# A minibinder for demethylmenaquinone methyltransferase

The target was demethylmenaquinone methyltransferase from Nitrospinota. Its site spanned strands, loops and flanking helices, with hydrophobic side chains lying among charged ones.

Target sequence: MFNAVAPRYDLLNRLLSIGYDRHWRKAAVREFESVENKKYLDVATGTADIALEIAKRHPKPSQIVGMDFSISMLKLGHKKISTNHFGKGIKLIPGAAENIPLKDHTFDGAITAFGVRNFLDAKQGLREMYRILKPNGKIVVLEFSFPKKGLLNRLYRLYFEKILPLLGRIISGHKSAYSYLPASVANFPQGEAFNEILECSGFKSVSFKPLTLGIVTLYTGIKNA

Starting binder, 63 residues: MEKATREELREYMEIFREYGGNLTDDDIEEMIDAYEKAQKEDTFEAYVEAFEKYREIYARAGQ

Co-folded model of the target and the binder:
Amino acid sequence: MFNAVAPRYDLLNRLLSIGYDRHWRKAAVREFESVENKKYLDVATGTADIALEIAKRHPKPSQIVGMDFSISMLKLGHKKISTNHFGKGIKLIPGAAENIPLKDHTFDGAITAFGVRNFLDAKQGLREMYRILKPNGKIVVLEFSFPKKGLLNRLYRLYFEKILPLLGRIISGHKSAYSYLPASVANFPQGEAFNEILECSGFKSVSFKPLTLGIVTLYTGIKNA
Amino acid sequence: MEKATREELREYMEIFREYGGNLTDDDIEEMIDAYEKAQKEDTFEAYVEAFEKYREIYARAGQ
């Protein structure tokens, strides 16, 4: 199901969230220092949107590796970066977050956007991201979240239950594809609970920042020496 | 899911040489073979197994 649904779901999210998904990506990438000649790993890169955003912010030579489980996604990413002015510094490799086939202490920054809830083992994936980071390297995680119970939660449920399916019906003619997101998000640890997972993986100075009224949460952590 | 050809796989696997390790040509072929096997089985577990093999190959080459 992961491979069959992921490309269609990503396309529909972009169409329905014009500007917001780019806003979230920019916010995540801004967490990395604006310093040239850095190495970045984008875990679960998909079609390389985060890697391209990094390349745009760091136009001097930066080495960016995008890693994704699916070579089908990497082929789409390769086409996208090959026609993009900023794509020259980006390399795409196949791999799983739980067993990253790269050396310890290679990267200054590691990021995963909307991927961590789909890791087979999130703790192991985060430990691997910790392993490949240099001392003082930074992890950035961007993931969907749900607001706490109450009126705000009801408004988000209204959005996901009525507004998104209606828009999806207009665009694709299918309603059911949009009901999977709330369940997978609700079952994944968020906020302080996710910070604890980052701390258990070895990260220090962990923090989180809700974005767009808590529909997305941005996490950061530092690998101390 | 569209299957990668062996030439496409070689292009991807050669990138691992750039990021460390002294991967031999035989190591690269072994990585390609592992992914091809996973493509034939086409299950999530098969691909995870191939990537575990990659980690073993890389650790061996670093010794």

The structures and binding effects described here, however plausible, were computed rather than measured. Each step mutated the binder and was compared with the baseline, the best design up to that point.

Step 1. The predicted binding outlook for Phe16→Ile was strongly positive, and this variant became the baseline. In helix 1, phenylalanine had rested against target Ile93, Pro94 and Pro101; isoleucine kept Ile93 and Pro101. Binder Tyr12 gained contact with target Ile93, while binder Tyr19 and the Lys3 backbone gained hydrogen bonds to target Gln63 and Lys75, respectively. The smaller side chain may have let its neighbours settle closer.

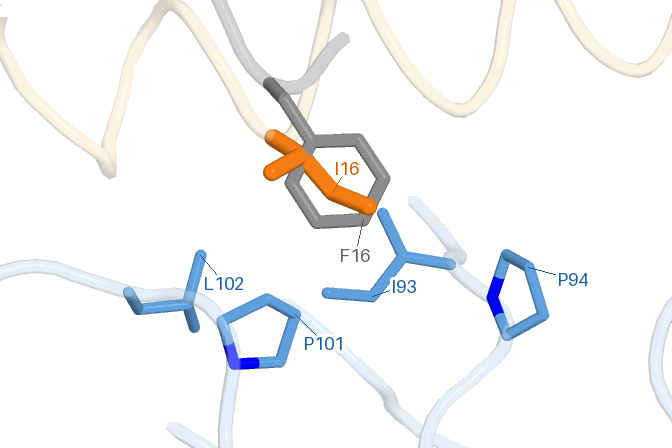
Phe16→Ile, with the old side chain gray, the new one orange, and target Ile93, Pro94, Pro101 and Leu102 blue. Dashes in these pictures mark polar contacts in a single prediction; a bond that most other predictions lack is treated as absent in the text.

Step 2. Together, Tyr12→Phe, Phe44→Trp and Arg55→Ala were predicted to fall far below the baseline. Without its hydroxyl, binder residue 12 lost its hydrogen bond to target His78, and it also left Ile93. Tryptophan added contact with target Phe2, and alanine still touched target Asn99. The hydroxyl may have mattered, but its effect was not isolated.

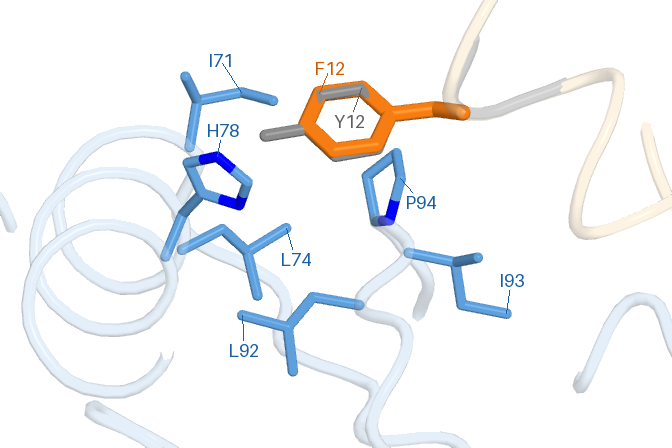
Tyr12→Phe near target Ile71, Leu74, His78 and Ile93.

Step 3. Introducing Glu52→Lys left predicted binding about the same. Either side chain at this helix 3 position only grazed target Asn99, which probably explained why reversing the charge mattered so little.

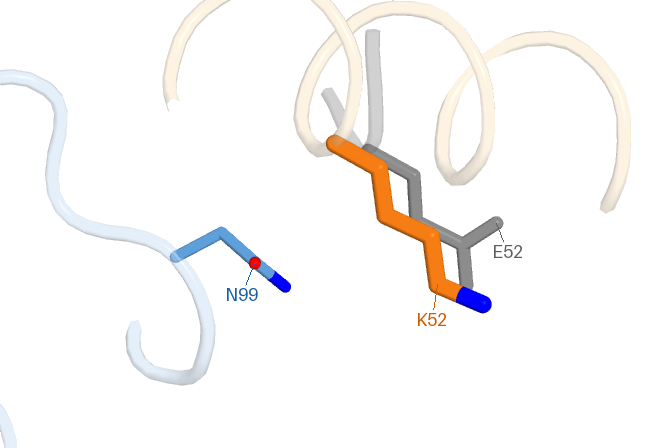
Glu52→Lys beside target Asn99.

Step 4. For modelled binding, Val48→Ala was neutral. The shorter helix 3 side chain lost target Leu120 but kept Phe69, suggesting that its contact with Leu120 was dispensable.

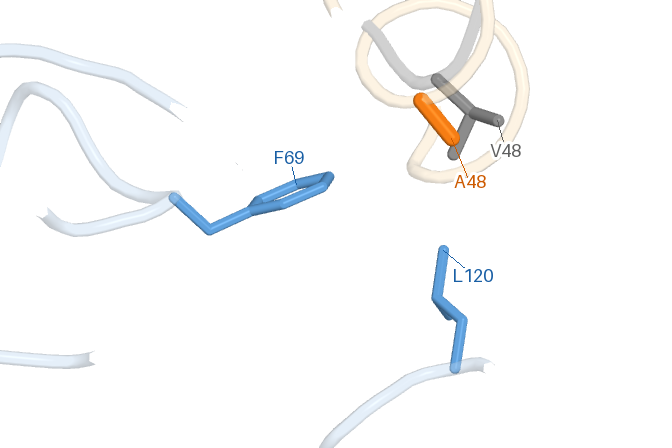
Val48→Ala with target Phe69 and Leu120.

Step 5. Tyr58→Val had a positive computed outlook and was carried forward. Valine, in helix 3, stayed against target Pro101 and Leu102 but gave up Lys103, including a hydrogen bond to its backbone. Binder Tyr54 and Arg55 gained target Pro101 and Glu128, respectively, although binder Tyr12 lost Ile93. A compact hydrophobic group apparently suited this target loop better than a long aromatic one.

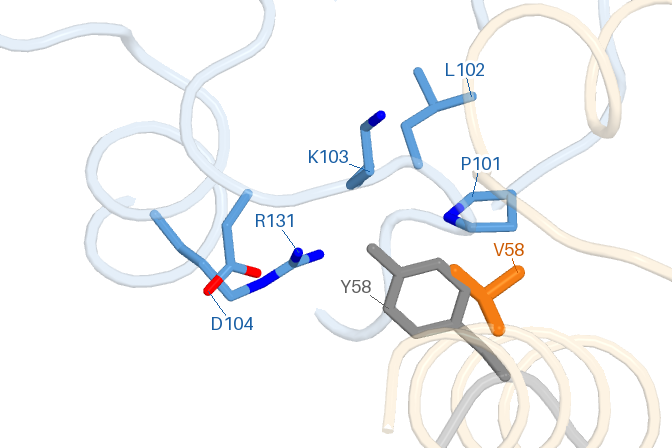
Tyr58→Val near target Pro101, Leu102 and Lys103.

Step 6. The set Ile16→Phe, Phe51→Leu and Val58→Leu greatly underperformed the baseline in the predictions. No reliable binding arrangement emerged, so the new contacts were unknown. Binder Phe51 had covered target Phe69, Pro94, Gly95 and Ala96; removing its ring while enlarging the other two residues may have spoiled the fit.

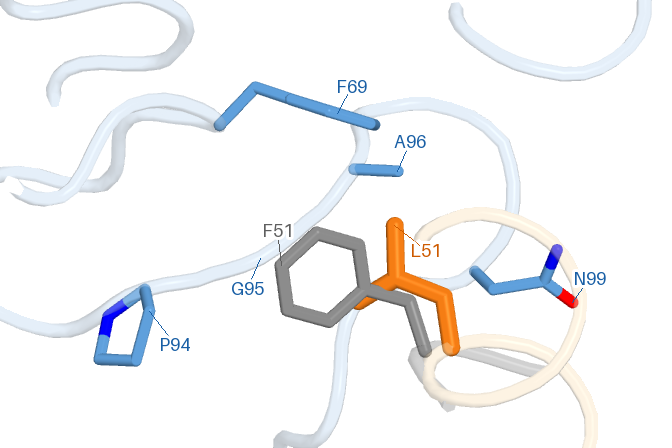
Phe51→Leu, superimposed on the earlier pose, with target Phe69, Pro94, Gly95 and Ala96.

Step 7. Introducing Tyr12→Val, Phe51→Arg and Arg55→Lys sharply lowered predicted binding. Of the tyrosine's broad footprint, valine retained only target Pro94. Binder Arg51 formed a salt bridge with target Glu98 but left Pro94 and Gly95, and binder Lys55 lacked the bridge to target Glu128. The binder shifted, and its Tyr19 lost its hydrogen bonds. A new ion pair seemingly could not offset so much disruption.

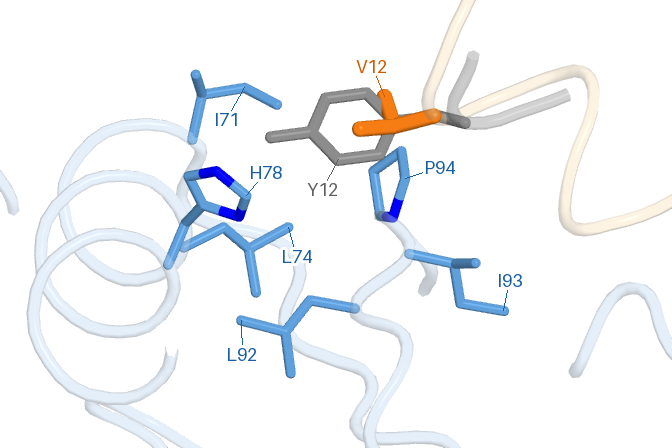
Tyr12→Val with target Ile71, Leu74, His78, Leu92 and Pro94.

Step 8. Glu52→Lys, now on the baseline carrying Val58, was again neutral for predicted binding. Lysine made fuller contact with target Asn99 this time, without evident benefit.

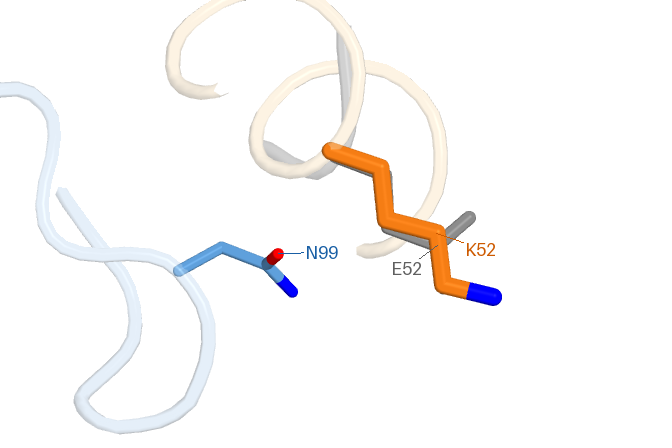
Glu52→Lys next to target Asn99.

Step 9. The modelled outlook for Phe44→Ser was neutral. The helix 3 ring had lain against target Phe69 and Leu120, whereas serine merely brushed Phe69. Even a hydrophobic contact could apparently contribute little.

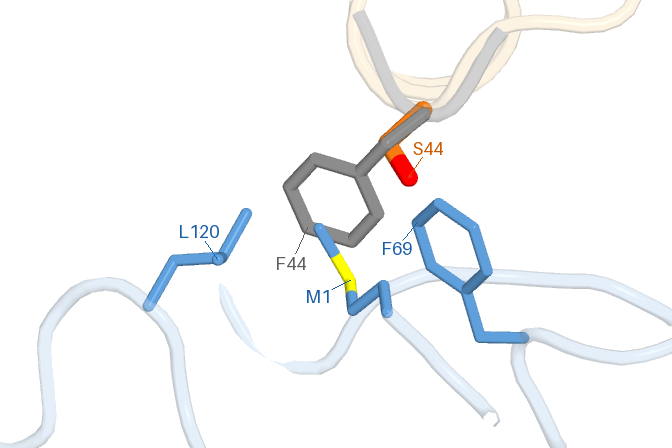
Phe44→Ser near target Met1, Phe69 and Leu120.

Step 10. Glu2→Lys roughly matched the baseline in predicted binding. Contact between this residue in the binder's opening loop and target Lys75 became marginal. A flexible loop may have let the two positive charges avoid each other.

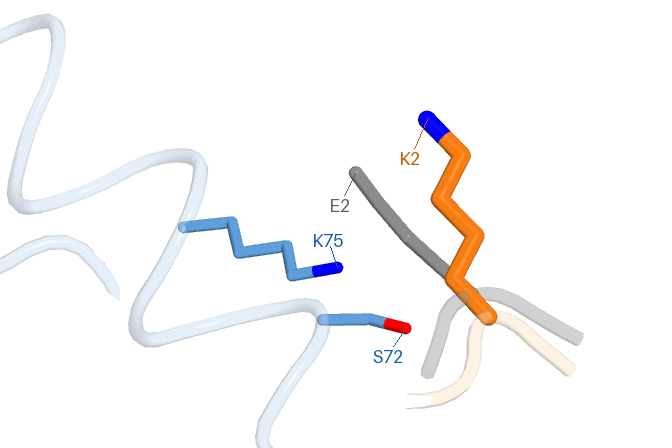
Glu2→Lys with target Ser72 and Lys75.

Step 11. Introducing Ile16→Gln lowered computed binding. Glutamine still reached target Ile93 and Pro101, but binder Tyr12 lost its hydrogen bond to target His78. An amide pays to shed water, and this nonpolar patch probably offered little in return.

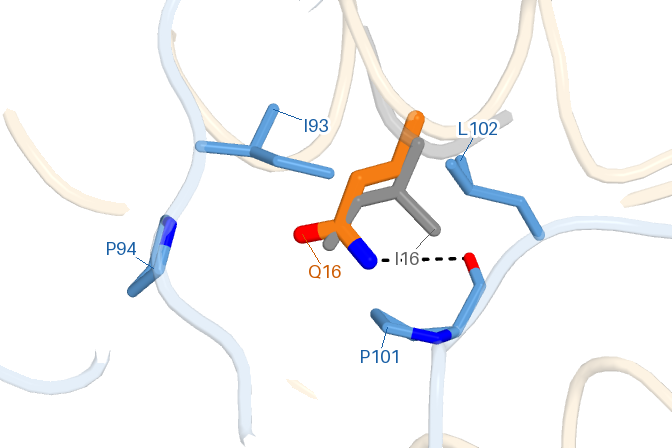
Ile16→Gln beside target Ile93, Pro94 and Pro101.

Step 12. For predicted binding, the reversion Ile16→Phe was detrimental. The ring kept target Ile93 and Pro101 and added Leu102, so lost contact was not the explanation. As in step 1, its bulk or flat shape may have fitted poorly.

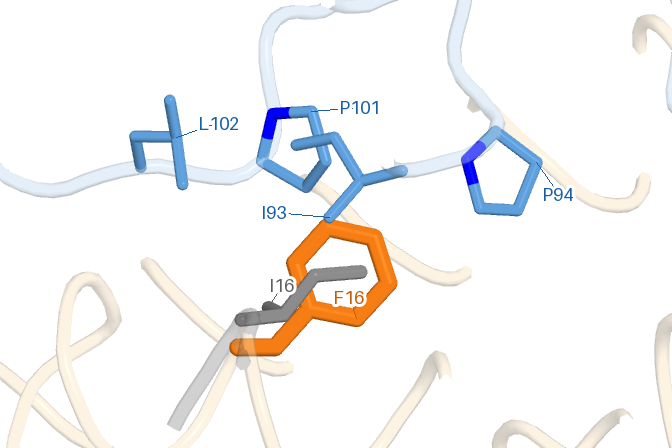
Ile16→Phe beside target Ile93, Pro101 and Leu102.

Step 13. Ile15→Met, Ile16→Ala and Tyr35→Phe together had a strongly negative computed outlook. The variant could not be placed on the target with confidence. The two isoleucines had covered target Lys91, Ile93 and Pro101, and binder Tyr35, in helix 2, had met target Ile71. Alanine may have been too small, though any of the mutations could have contributed.

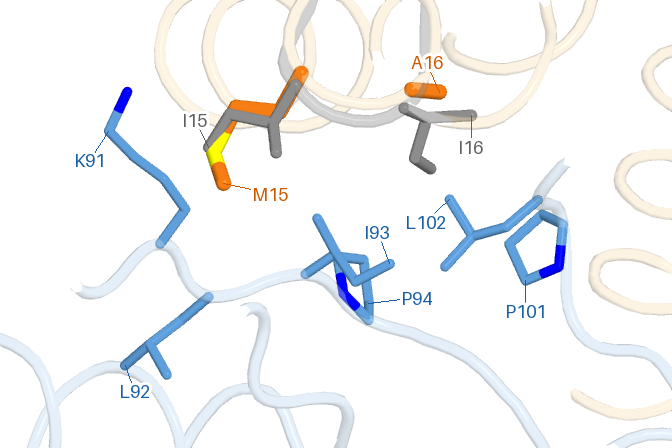
Ile15→Met and Ile16→Ala, superimposed on the earlier pose, with target Lys91, Ile93 and Pro101.

Step 14. Ile16→Met stood about level with the baseline in the predictions and was not kept. Methionine held target Ile93 and Pro101 and added Pro94. It resembles glutamine in size, which suggested that polarity had been the difficulty in step 11.

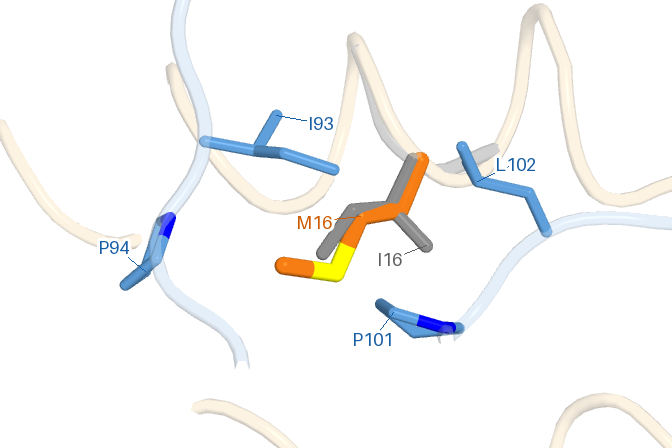
Ile16→Met with target Ile93, Pro94 and Pro101.

Step 15. Introducing Ala4→Gly, Tyr12→Lys and Arg55→Lys greatly reduced expected binding. Glycine only skimmed target Ile71 and Lys75, and binder Lys12 kept just target Pro94. Because binder Lys55 preserved the salt bridge to target Glu128, loss of the tyrosine seemed the likeliest cause, though it was not tested alone.

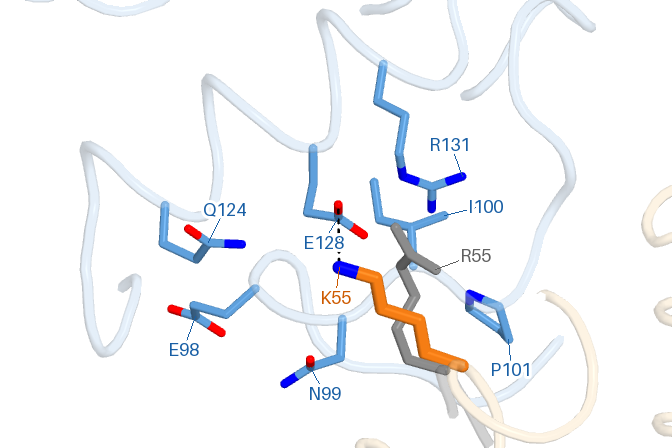
Arg55→Lys near target Asn99, Glu128 and Arg131.

Step 16. For modelled binding, combining Tyr19→Val, Glu52→Tyr and Arg55→Gln was detrimental. Valine, in helix 1, lost the hydrogen bonds to target Gln63 and Lys103 and the contact with Phe107. Glutamine traded the bridge to target Glu128 for a hydrogen bond to Asn99, and the new tyrosine reached target Leu120. The binder also moved, drawing its Tyr12 off target Leu74, His78 and Leu92, so the cost may have been widely spread.

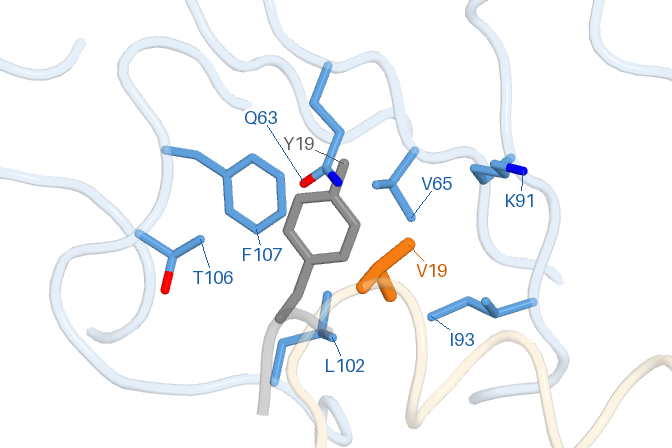
Tyr19→Val with target Gln63, Val65, Lys91 and Phe107.

Step 17. The predicted outlook for Phe44→Pro, Tyr54→Met and Gly62→Asn was positive, and all three helix 3 mutations entered the baseline. Proline scarcely reached target Phe69, methionine kept the contact with target Pro101, and asparagine met target Lys103 where glycine had had no stable partner. Binder Tyr19 also gained packing against target Gln63 and Thr106. A closer fit along this target loop was plausible, but no single mutation could be credited.

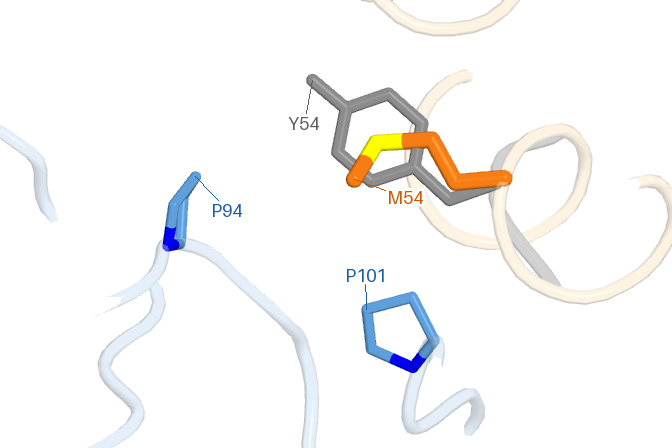
Tyr54→Met beside target Pro94 and Pro101.

Step 18. The set Ala4→Arg, Glu18→His and Glu52→Arg was predicted to underperform the baseline. Binder Arg4 left target Ile71, histidine lost the salt bridge to target Lys91, and binder Arg52 stayed on target Asn99. The hydrogen bond from the binder's Lys3 backbone to target Lys75 also disappeared. A more positive binder surface may have suited these target lysines poorly.

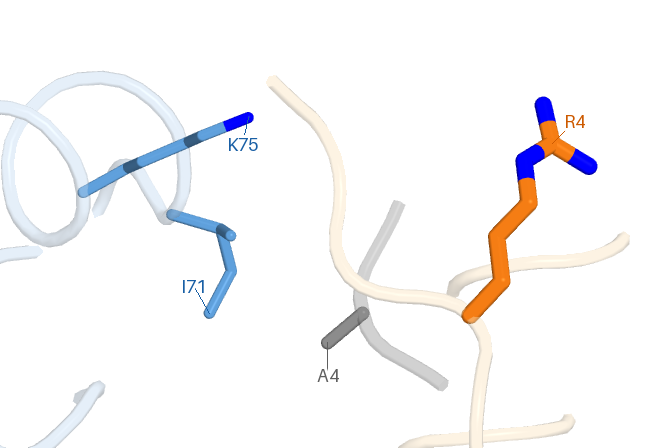
Ala4→Arg near target Ile71 and Lys75.

The best design overall came from step 17. It carried Phe16→Ile, Phe44→Pro, Tyr54→Met, Tyr58→Val and Gly62→Asn, had a confidently modelled interface, and ranked far above the start in predicted binding.

Final sequence: MEKATREELREYMEIIREYGGNLTDDDIEEMIDAYEKAQKEDTPEAYVEAFEKMREIVARANQ

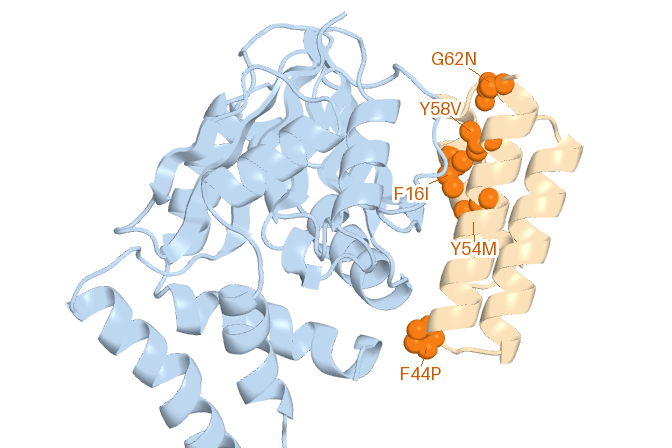
The final complex, with the target pale blue, the binder pale orange, and side chains that differ from the start as orange spheres.

Overall, the predictions favored a binder that covered the target's hydrophobic surface around Ile93, Pro94 and Pro101 with well-sized side chains. The clearest evidence supported a nonpolar, nonaromatic residue at binder position 16, either isoleucine or methionine, and compact valine over tyrosine at 58. Combined mutations suggested, less directly, keeping binder Tyr12, Tyr19 and Phe51 as broad aromatic contacts, along with hydrophobic Ile15 and small Ala4. They also supported an acid at 18 facing target Lys91 and a base at 55 facing target Glu128. Binder Pro44, Met54 and Asn62 were favored as a group, while positions 2, 44, 48 and 52 tolerated the single mutations tried. The changes to avoid were phenylalanine or glutamine at 16, and combinations that replaced the aromatic residues at 12, 19 or 51 or gave up those salt bridges.